Researcher: The target is an SRPBCC family protein from Chloroflexota.

Target sequence: MPYTVEVTKTFNYPYIDVYKSLYLSVEAMKGKILVHDPDNQRFEAQMDKKLYGKYLGDRSRLEISFDTESEEQTALLITAYPVNPIGQKLMFGARKGVIPRVLEALQTEMESRLEKE

Starting minibinder: QQPPPPPRRRGRRSRRRRRMRWLLRSFLRLLARYERDDDGGADAAREKEILELFLRHNPALYREYLRRLRRQQQ

Predicted complex (target, then binder):
């Protein structure tokens, strides 16, 4: 998978708080929620080609699962990859740097919301 | 035959019940906070909507919430 990024992001908050924060953060970033499955600890979204009004490049698909083995800590396992406008994974020609910027922005959005709880 | 391997089934059930207690506690805390906090109005309403959506897509939590309500009515 030439453009796929796999990362783990850990938040020191309960599962439902983290899930809510993720949901709201994706919406604030103008993402589209494709899978909303909290009972199975899964979440998928397609992130926009723009970030805060500025063009980044390709759209990104985020496939997220949650590790909820602790009451006060939740980890996100994120698999991210670029997609074309109809949602197909790009195997060639993807722009560099898009996925890292999307993931950094998502972390910031979520941390900001979780801090206010 | 050998003693049943109690760890996997019993441990899994114990972990599931523990996680359900954690989840219910967090749900009730958030629900109570958003119902009392009318300061942000629209923000509180949106967050409550997300919480309700979470519940609708988490039938196990919904069932435990209803079970708690029935106990309180007794």
């Amino acid at each position: 998978m030439p453009y796929t990024v796999e990362v783990t992001k850990t938040f020191n908050y309960p599962y439902i708080d983290v899930y809510k924060s993720l949901y709201l953060s994706v919406e604030a970033m103008k993402g589209k929620i494709l899978v909303h499955d909290p009972d199975n600890q899964r979440f998928e979204a397609q992130m926009d080609k723009k970030l805060y009004g500025k063009y980044l490049g390709d759209r990104s698909r985020l496939e997220i699962s949650f590790d909820t083995e602790s009451e006060e800590q939740t980890a996100l396992l994120i698999t991210a990859y670029p997609v074309n406008p109809i949602g197909q994974k790009l195997m060639f020609g993807a722009r560099k740097g898009v996925i890292p910027r999307v993931l950094e922005a998502l972390q910031t959005e979520m941390e900001s919301r979780l801090e206010k709880e | 035959q050998q003693p049943p391997p109690p760890p996997r089934r019993r441990g899994r059930r114990s972990r599931r019940r523990r996680r359900m207690r954690w989840l219910l506690r967090s749900f009730l805390r958030l629900l109570a906070r958003y119902e009392r906090d009318d300061d942000g109005g629209a923000d509180a309403a949106r967050e409550k909507e997300i919480l309700e959506l979470f519940l609708r897509h988490n039938p196990a939590l919904y069932r435990e919430y209803l079970r708690r309500l029935r106990r309180q009515q007794q």

Modeller: All structures and binding outcomes here are predictions from a model, and none is an experimental measurement.

Researcher: What happens with F54I and H57Q, in the binder's second helix?

Modeller: The mutant is predicted to bind far more weakly. In the starting design, our template, F54 rests against target Y15, I16, Y19 and P38. H57 touches target H36 and P38, and its backbone hydrogen-bonds to that of D39. The mutant has no reliable placement, and either change could be responsible.

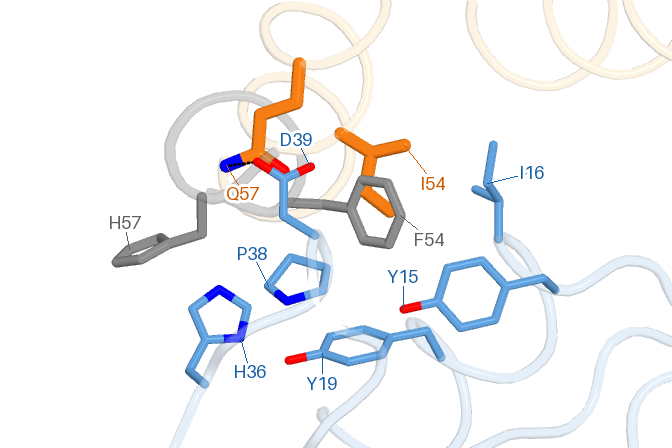
F54I and H57Q near target Y15, I16, Y19, H36, P38 and D39, with old side chains gray, new ones orange and target residues blue. In every panel, a dashed line is a polar contact in that particular model; the description keeps to bonds found in a majority of the models.

Researcher: And F27L in the first helix, with I50Q in the second?

Modeller: That comes out behind in the prediction, and the binder docks differently. F27 normally touches target I16, while I50 lies against K20, Y23 and L24. Now L27 meets target I86, and Q50 touches L90 and hydrogen-bonds to D58. A polar amide may suit the original, largely nonpolar patch poorly.

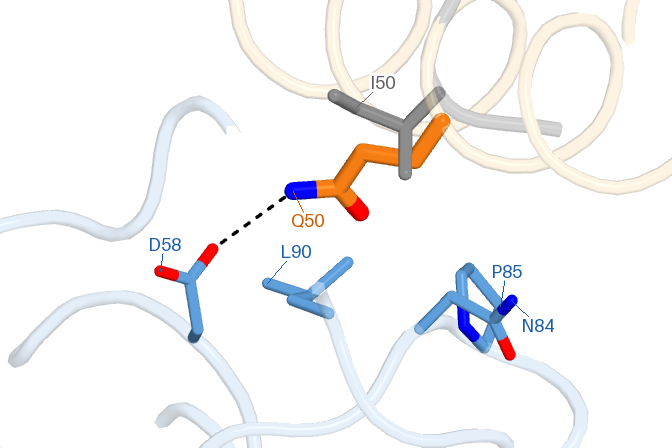
I50Q near target D58, N84, P85 and L90, with the template overlaid on the mutant's pose.

Researcher: What about F27Y and I50G?

Modeller: The modelled interface deteriorates sharply, leaving no trustworthy pose. Tyrosine adds a hydroxyl to the ring beside target I16. Glycine removes the side chain covering target Y23 and L24 and tends to destabilize helices, so it is a plausible culprit.

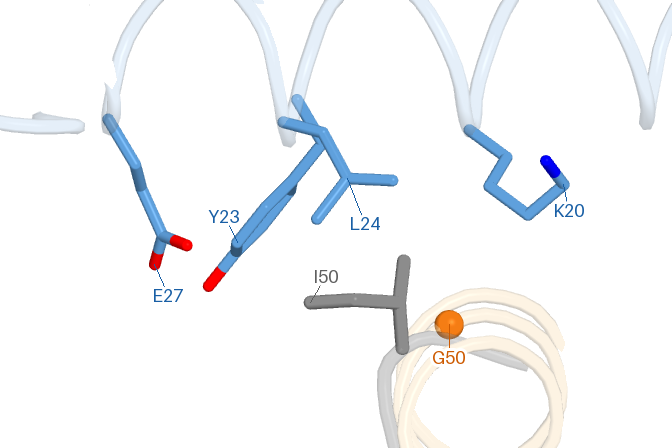
I50G overlaid on the template's pose, near target K20, Y23, L24 and E27.

Researcher: How do R46Y and E47A fare in the second helix?

Modeller: This is expected to be a much weaker binder. The template's R46 forms a salt bridge with target E27, and E47 leans on target L24. Tyrosine lacks the charge and alanine the reach, which may be why no convincing complex emerges.

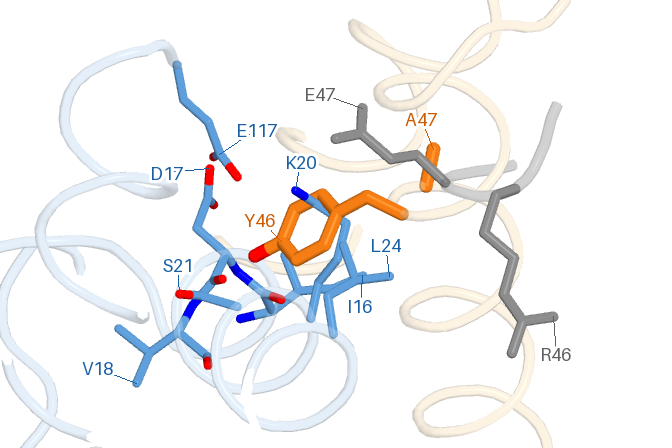
R46Y and E47A overlaid on the template's pose, near target D17, K20 and L24.

Researcher: Suppose we combine R29V, in the first helix, with I50W.

Modeller: It is predicted to bind more weakly. W50 keeps isoleucine's contacts and extends to target I16 and Y19, but V29 gives up arginine's salt bridge with target D17. Binder Y34 also loses its hydrogen bond to target K20, and E47 leaves target L24. Those losses may outweigh the wider packing.

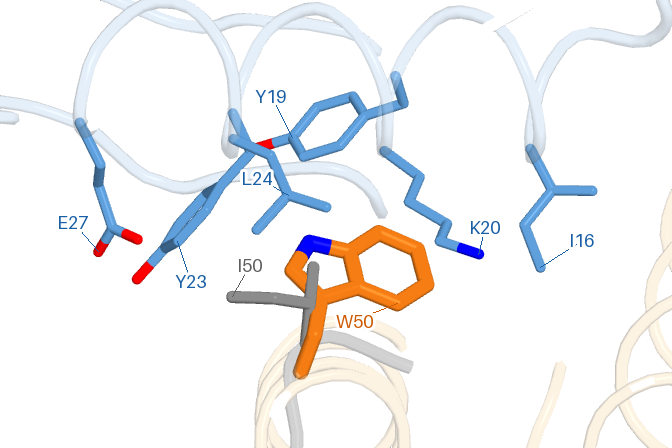
I50W among target I16, Y19, K20, Y23 and L24.

Researcher: What do R29L and L53F do?

Modeller: They fall far behind in the prediction, with no dependable pose. Leucine cannot form a salt bridge with target D17. L53, in the second helix, sits against target Y23 and H36, where a rigid phenyl ring might fit poorly.

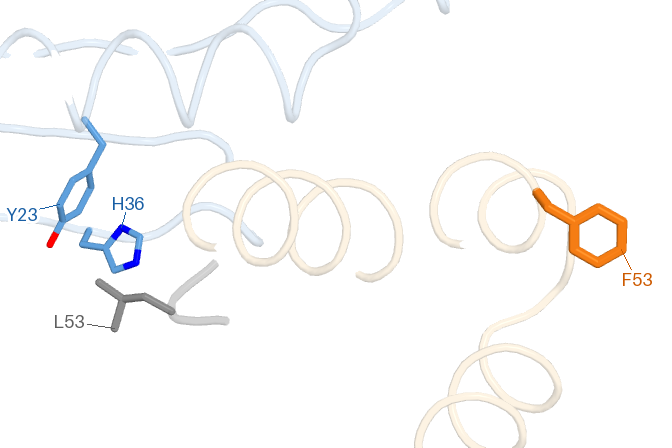
L53F overlaid on the template's pose, beside target Y23 and H36.

Researcher: And L53F paired with R33F, in the first helix?

Modeller: The pair is predicted to be very harmful. R33 touches target E117 but lies near the like-charged K20. Removing that possible repulsion does not yield a credible complex. Sharing L53F with the previous mutant makes that mutation a suspect, though it never appears alone.

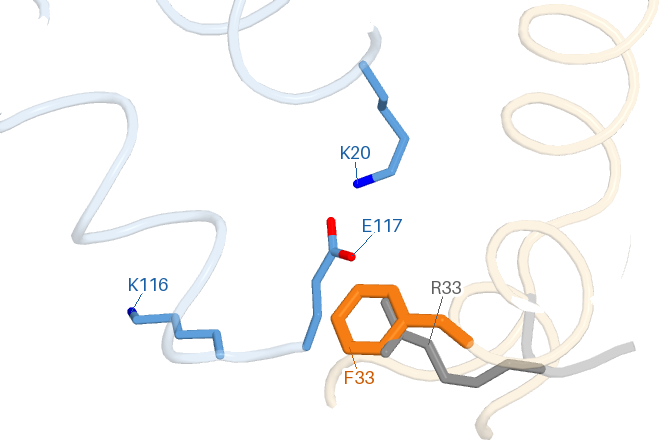
R33F overlaid on the template's pose, near target K20, K116 and E117.

Researcher: What about L53V, with nearby L51F?

Modeller: Predicted binding is much weaker, and the placement is uncertain. L51 touches target I16, and phenylalanine adds bulk there. Valine may be too short to span target Y23 and H36 as L53 does. The template remains the starting design.

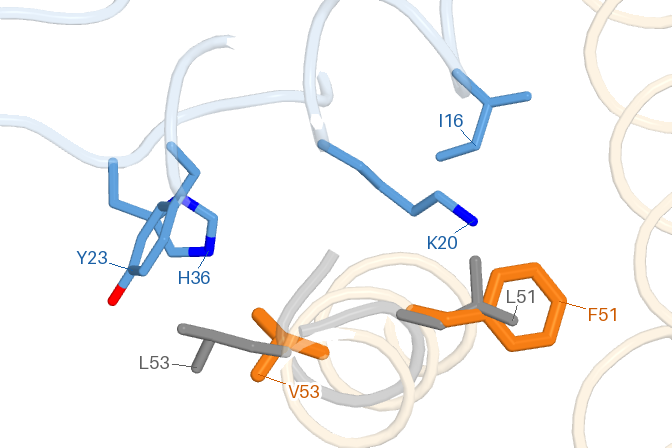
L53V and L51F near target I16, K20, Y23 and H36.

Researcher: How about two loop mutations, G41S and N58M?

Modeller: The modelled interface improves, and this becomes the template. Residue 41 has no lasting target contact in either form. N58 touches target D39, whereas M58 also reaches P38, plausibly because a flexible nonpolar chain suits the proline ring. Binder L23 gains target Y15 and F54 gains K20, while the R19 salt bridge to target E69, the Y34 hydrogen bond and L30's contact with target I16 disappear. Neither mutation can take sole credit.

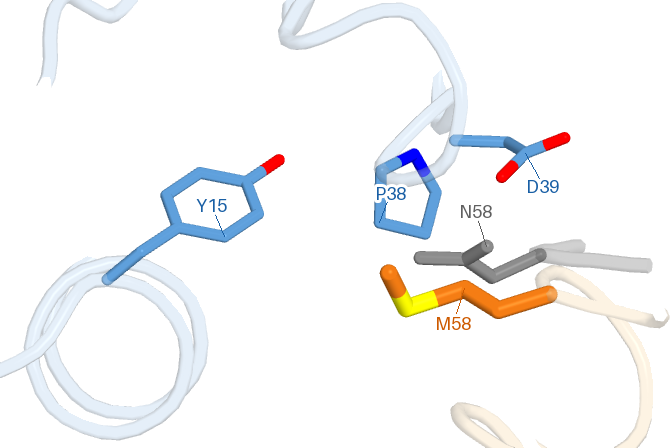
N58M beside target Y15, P38 and D39.

Researcher: What does Y34S, in the first helix, do together with I50W?

Modeller: The mutant is predicted to bind more tightly, so both mutations join the template. Y34 is already disengaged, and serine stays that way. W50 trades target L24 for I16 and Y19, keeping K20 and Y23. Binder L30 regains target I16, while F54 leaves K20. The broad ring may help, but its earlier result with R29V suggests that context matters.

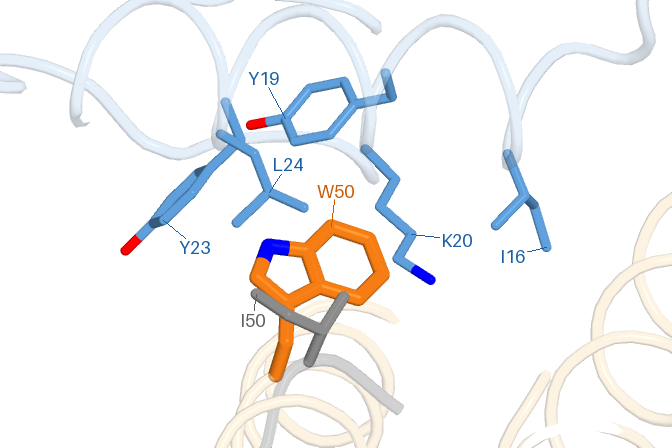
I50W against target I16, Y19, K20 and Y23.

Researcher: What about R19M, in the first helix, and F54N?

Modeller: They are predicted to be very harmful, and no pose is reliable. R19 only grazes target Q41 and T68 in this template, whereas F54 covers I16, Y19 and P38. A small polar amide on that nonpolar surface is the likelier problem.

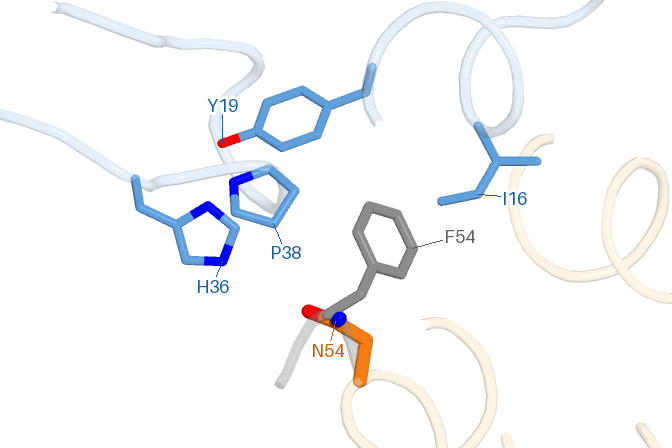
F54N near target I16, Y19, H36 and P38.

Researcher: And W50V with F54Y?

Modeller: That comes out far behind in the prediction. V50 touches target Y23 and L24 but gives up I16, Y19 and K20. Y54 retains phenylalanine's contacts and adds hydrogen bonds to the backbone at target I16 and K20, while binder L23 loses target Y15. The new bonds may not repay the cost of burying a hydroxyl.

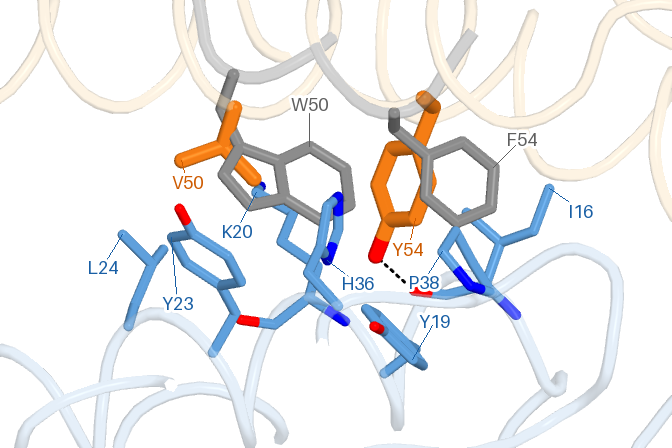
F54Y and W50V near target I16, Y19, K20, Y23, L24 and P38.

Researcher: How does W22F, in the first helix, fare with M58L?

Modeller: The modelled interface deteriorates greatly. W22 lies along the target's E69, S70 and E71 loop. The smaller F22 touches only P14 and E71, and binder R25 loses its salt bridge to E71. Since L58 keeps methionine's partners, target P38 and D39, I suspect the lost tryptophan.

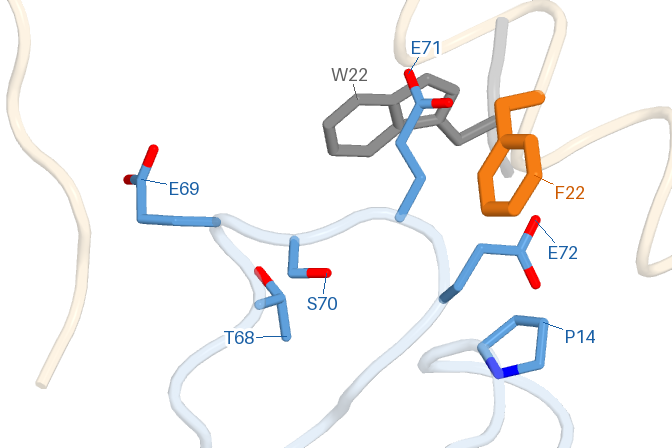
W22F beside target P14, E69, S70 and E71.

Researcher: What happens with R29N and W50Y?

Modeller: The pair is predicted to be harmless but no better, so the template stays. N29 loses the salt bridge to target D17, and Y50 keeps only K20 and Y23. However, binder R33 now pairs with target D17 and E117, which may compensate. The R29 bridge therefore looks replaceable.

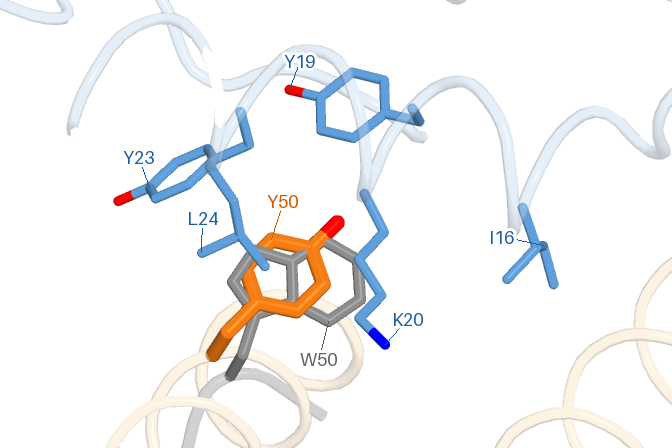
W50Y near target I16, Y19, K20 and Y23.

Researcher: And R29W with E47M?

Modeller: This is expected to be a far weaker binder, with no convincing placement. In this template, R29 pairs with target D17 and E47 with target K20. Both replacements are uncharged, and losing the two salt bridges together may be too costly.

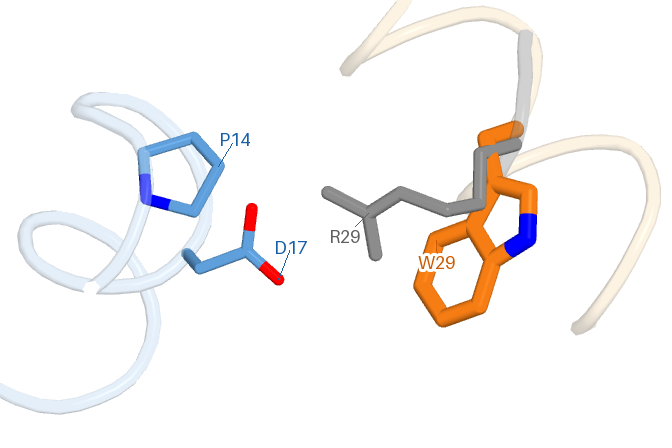
R29W overlaid on the template's pose, near target P14 and D17.

Researcher: What about L30M, in the first helix, and F54Q?

Modeller: The mutant is predicted to bind much more weakly. M30 adds target D17 and K20 to leucine's contact with I16. But Q54 only brushes target I16, Y19 and P38, and binder W50 loses target Y19. Extra contact at 30 apparently cannot offset looser packing around a polar residue 54.

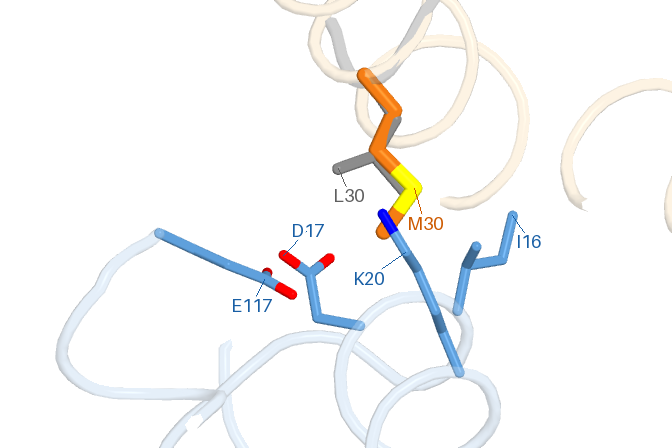
L30M near target I16, D17 and K20.

Researcher: How do S26D, in the first helix, and F54H behave?

Modeller: They land far behind in the prediction. Residue 26 shifts from target I16 to P14, and H54 keeps target Y19 and P38 but also lets go of I16. Both replacements are more polar, and poorer coverage of that isoleucine may explain the decline.

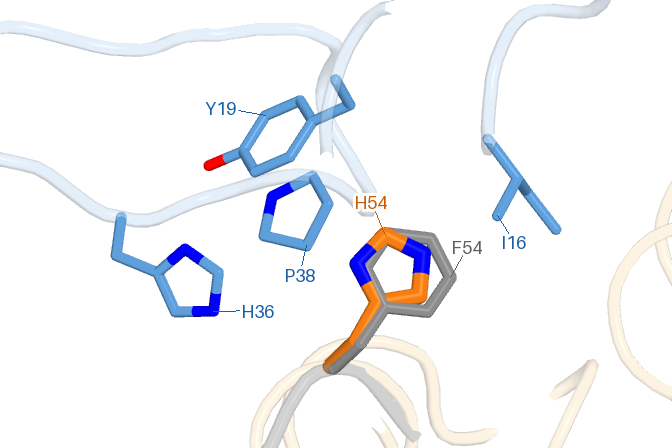
F54H near target I16, Y19, H36 and P38.

Researcher: What do R29P and M58I do?

Modeller: They are predicted to be very harmful, leaving the pose unresolved. Proline removes the charge facing target D17 and probably disrupts the first helix. Branched isoleucine may also lie against target P38 and D39 less easily than methionine.

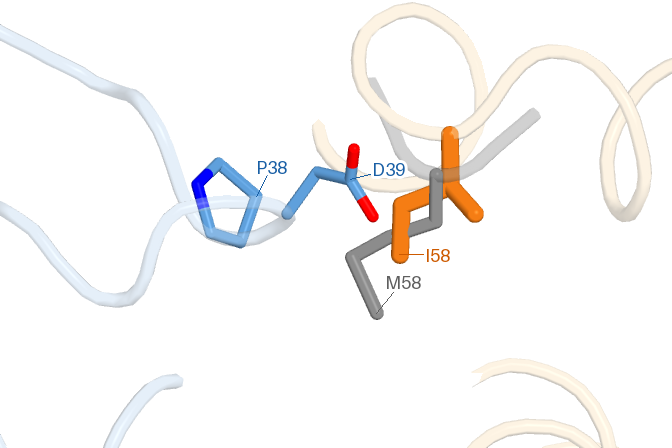
M58I beside target P38 and D39.

Researcher: And W50V with F54I?

Modeller: The mutant comes out ahead in the prediction and becomes the template. V50 touches target K20, Y23 and L24, yielding I16 and Y19, while I54 covers I16, Y19, K20 and P38. Binder R19 gains a hydrogen bond to target T68, and E47 regains target L24.

This differs from the W50V and F54Y mutant only at 54, so beside V50 the prediction strongly favors isoleucine over tyrosine, perhaps because it is compact and wholly nonpolar. F54I fared badly with H57Q, which could reflect either the loss of histidine or the different template.

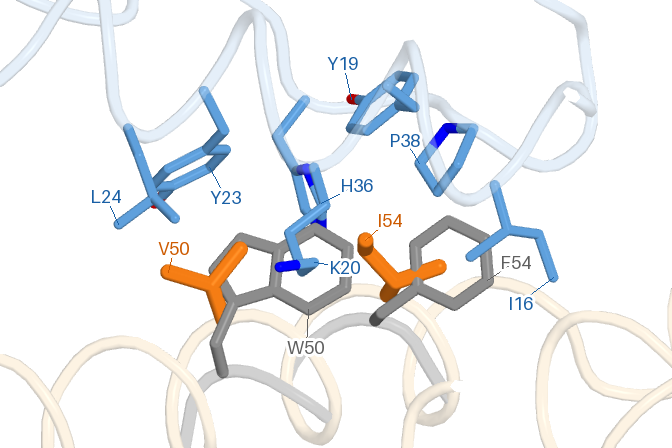
F54I and W50V among target I16, Y19, K20, Y23, L24 and P38.

Researcher: Which design is best overall?

Modeller: That last one, which carries Y34S, G41S, I50V, F54I and N58M relative to the start. It is predicted to bind far more tightly than the starting design, with a confidently modelled interface.

Final sequence: QQPPPPPRRRGRRSRRRRRMRWLLRSFLRLLARSERDDDGSADAAREKEVLELILRHMPALYREYLRRLRRQQQ

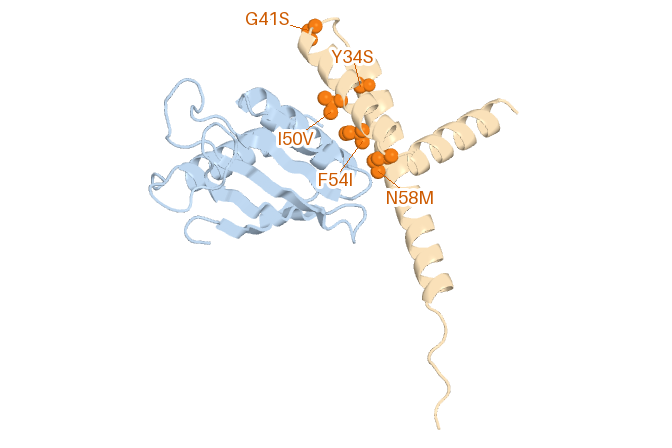
The final complex, with the target pale blue, the binder pale orange and side chains that differ from the start as orange spheres.

Researcher: So what does this target want from a binder?

Modeller: The predictions favor a nonpolar core against the target helix bearing I16, Y19, K20, Y23 and L24. Binder 54 is best served by isoleucine or phenylalanine. Position 50 accepts valine, isoleucine, tryptophan or tyrosine, depending on accompanying changes, so bigger is not automatically better. Leucines at 23, 30, 51 and 53 surround this core.

At one edge, they favor H57 and M58 against target H36, P38 and D39. At another, they favor W22 along the target's E69 to E71 loop. Complementary charges line the rim: binder R25, R29, R46 and E47 pair with target E71, D17, E27 and K20 respectively, although R33 may stand in for R29.

They argue against polar groups at 54, glycine or glutamine at 50, phenylalanine or valine at 53, shrinking W22, proline in the first helix and removing several rim charges together. Because the mutations come in pairs, most of these single-position preferences remain inferences.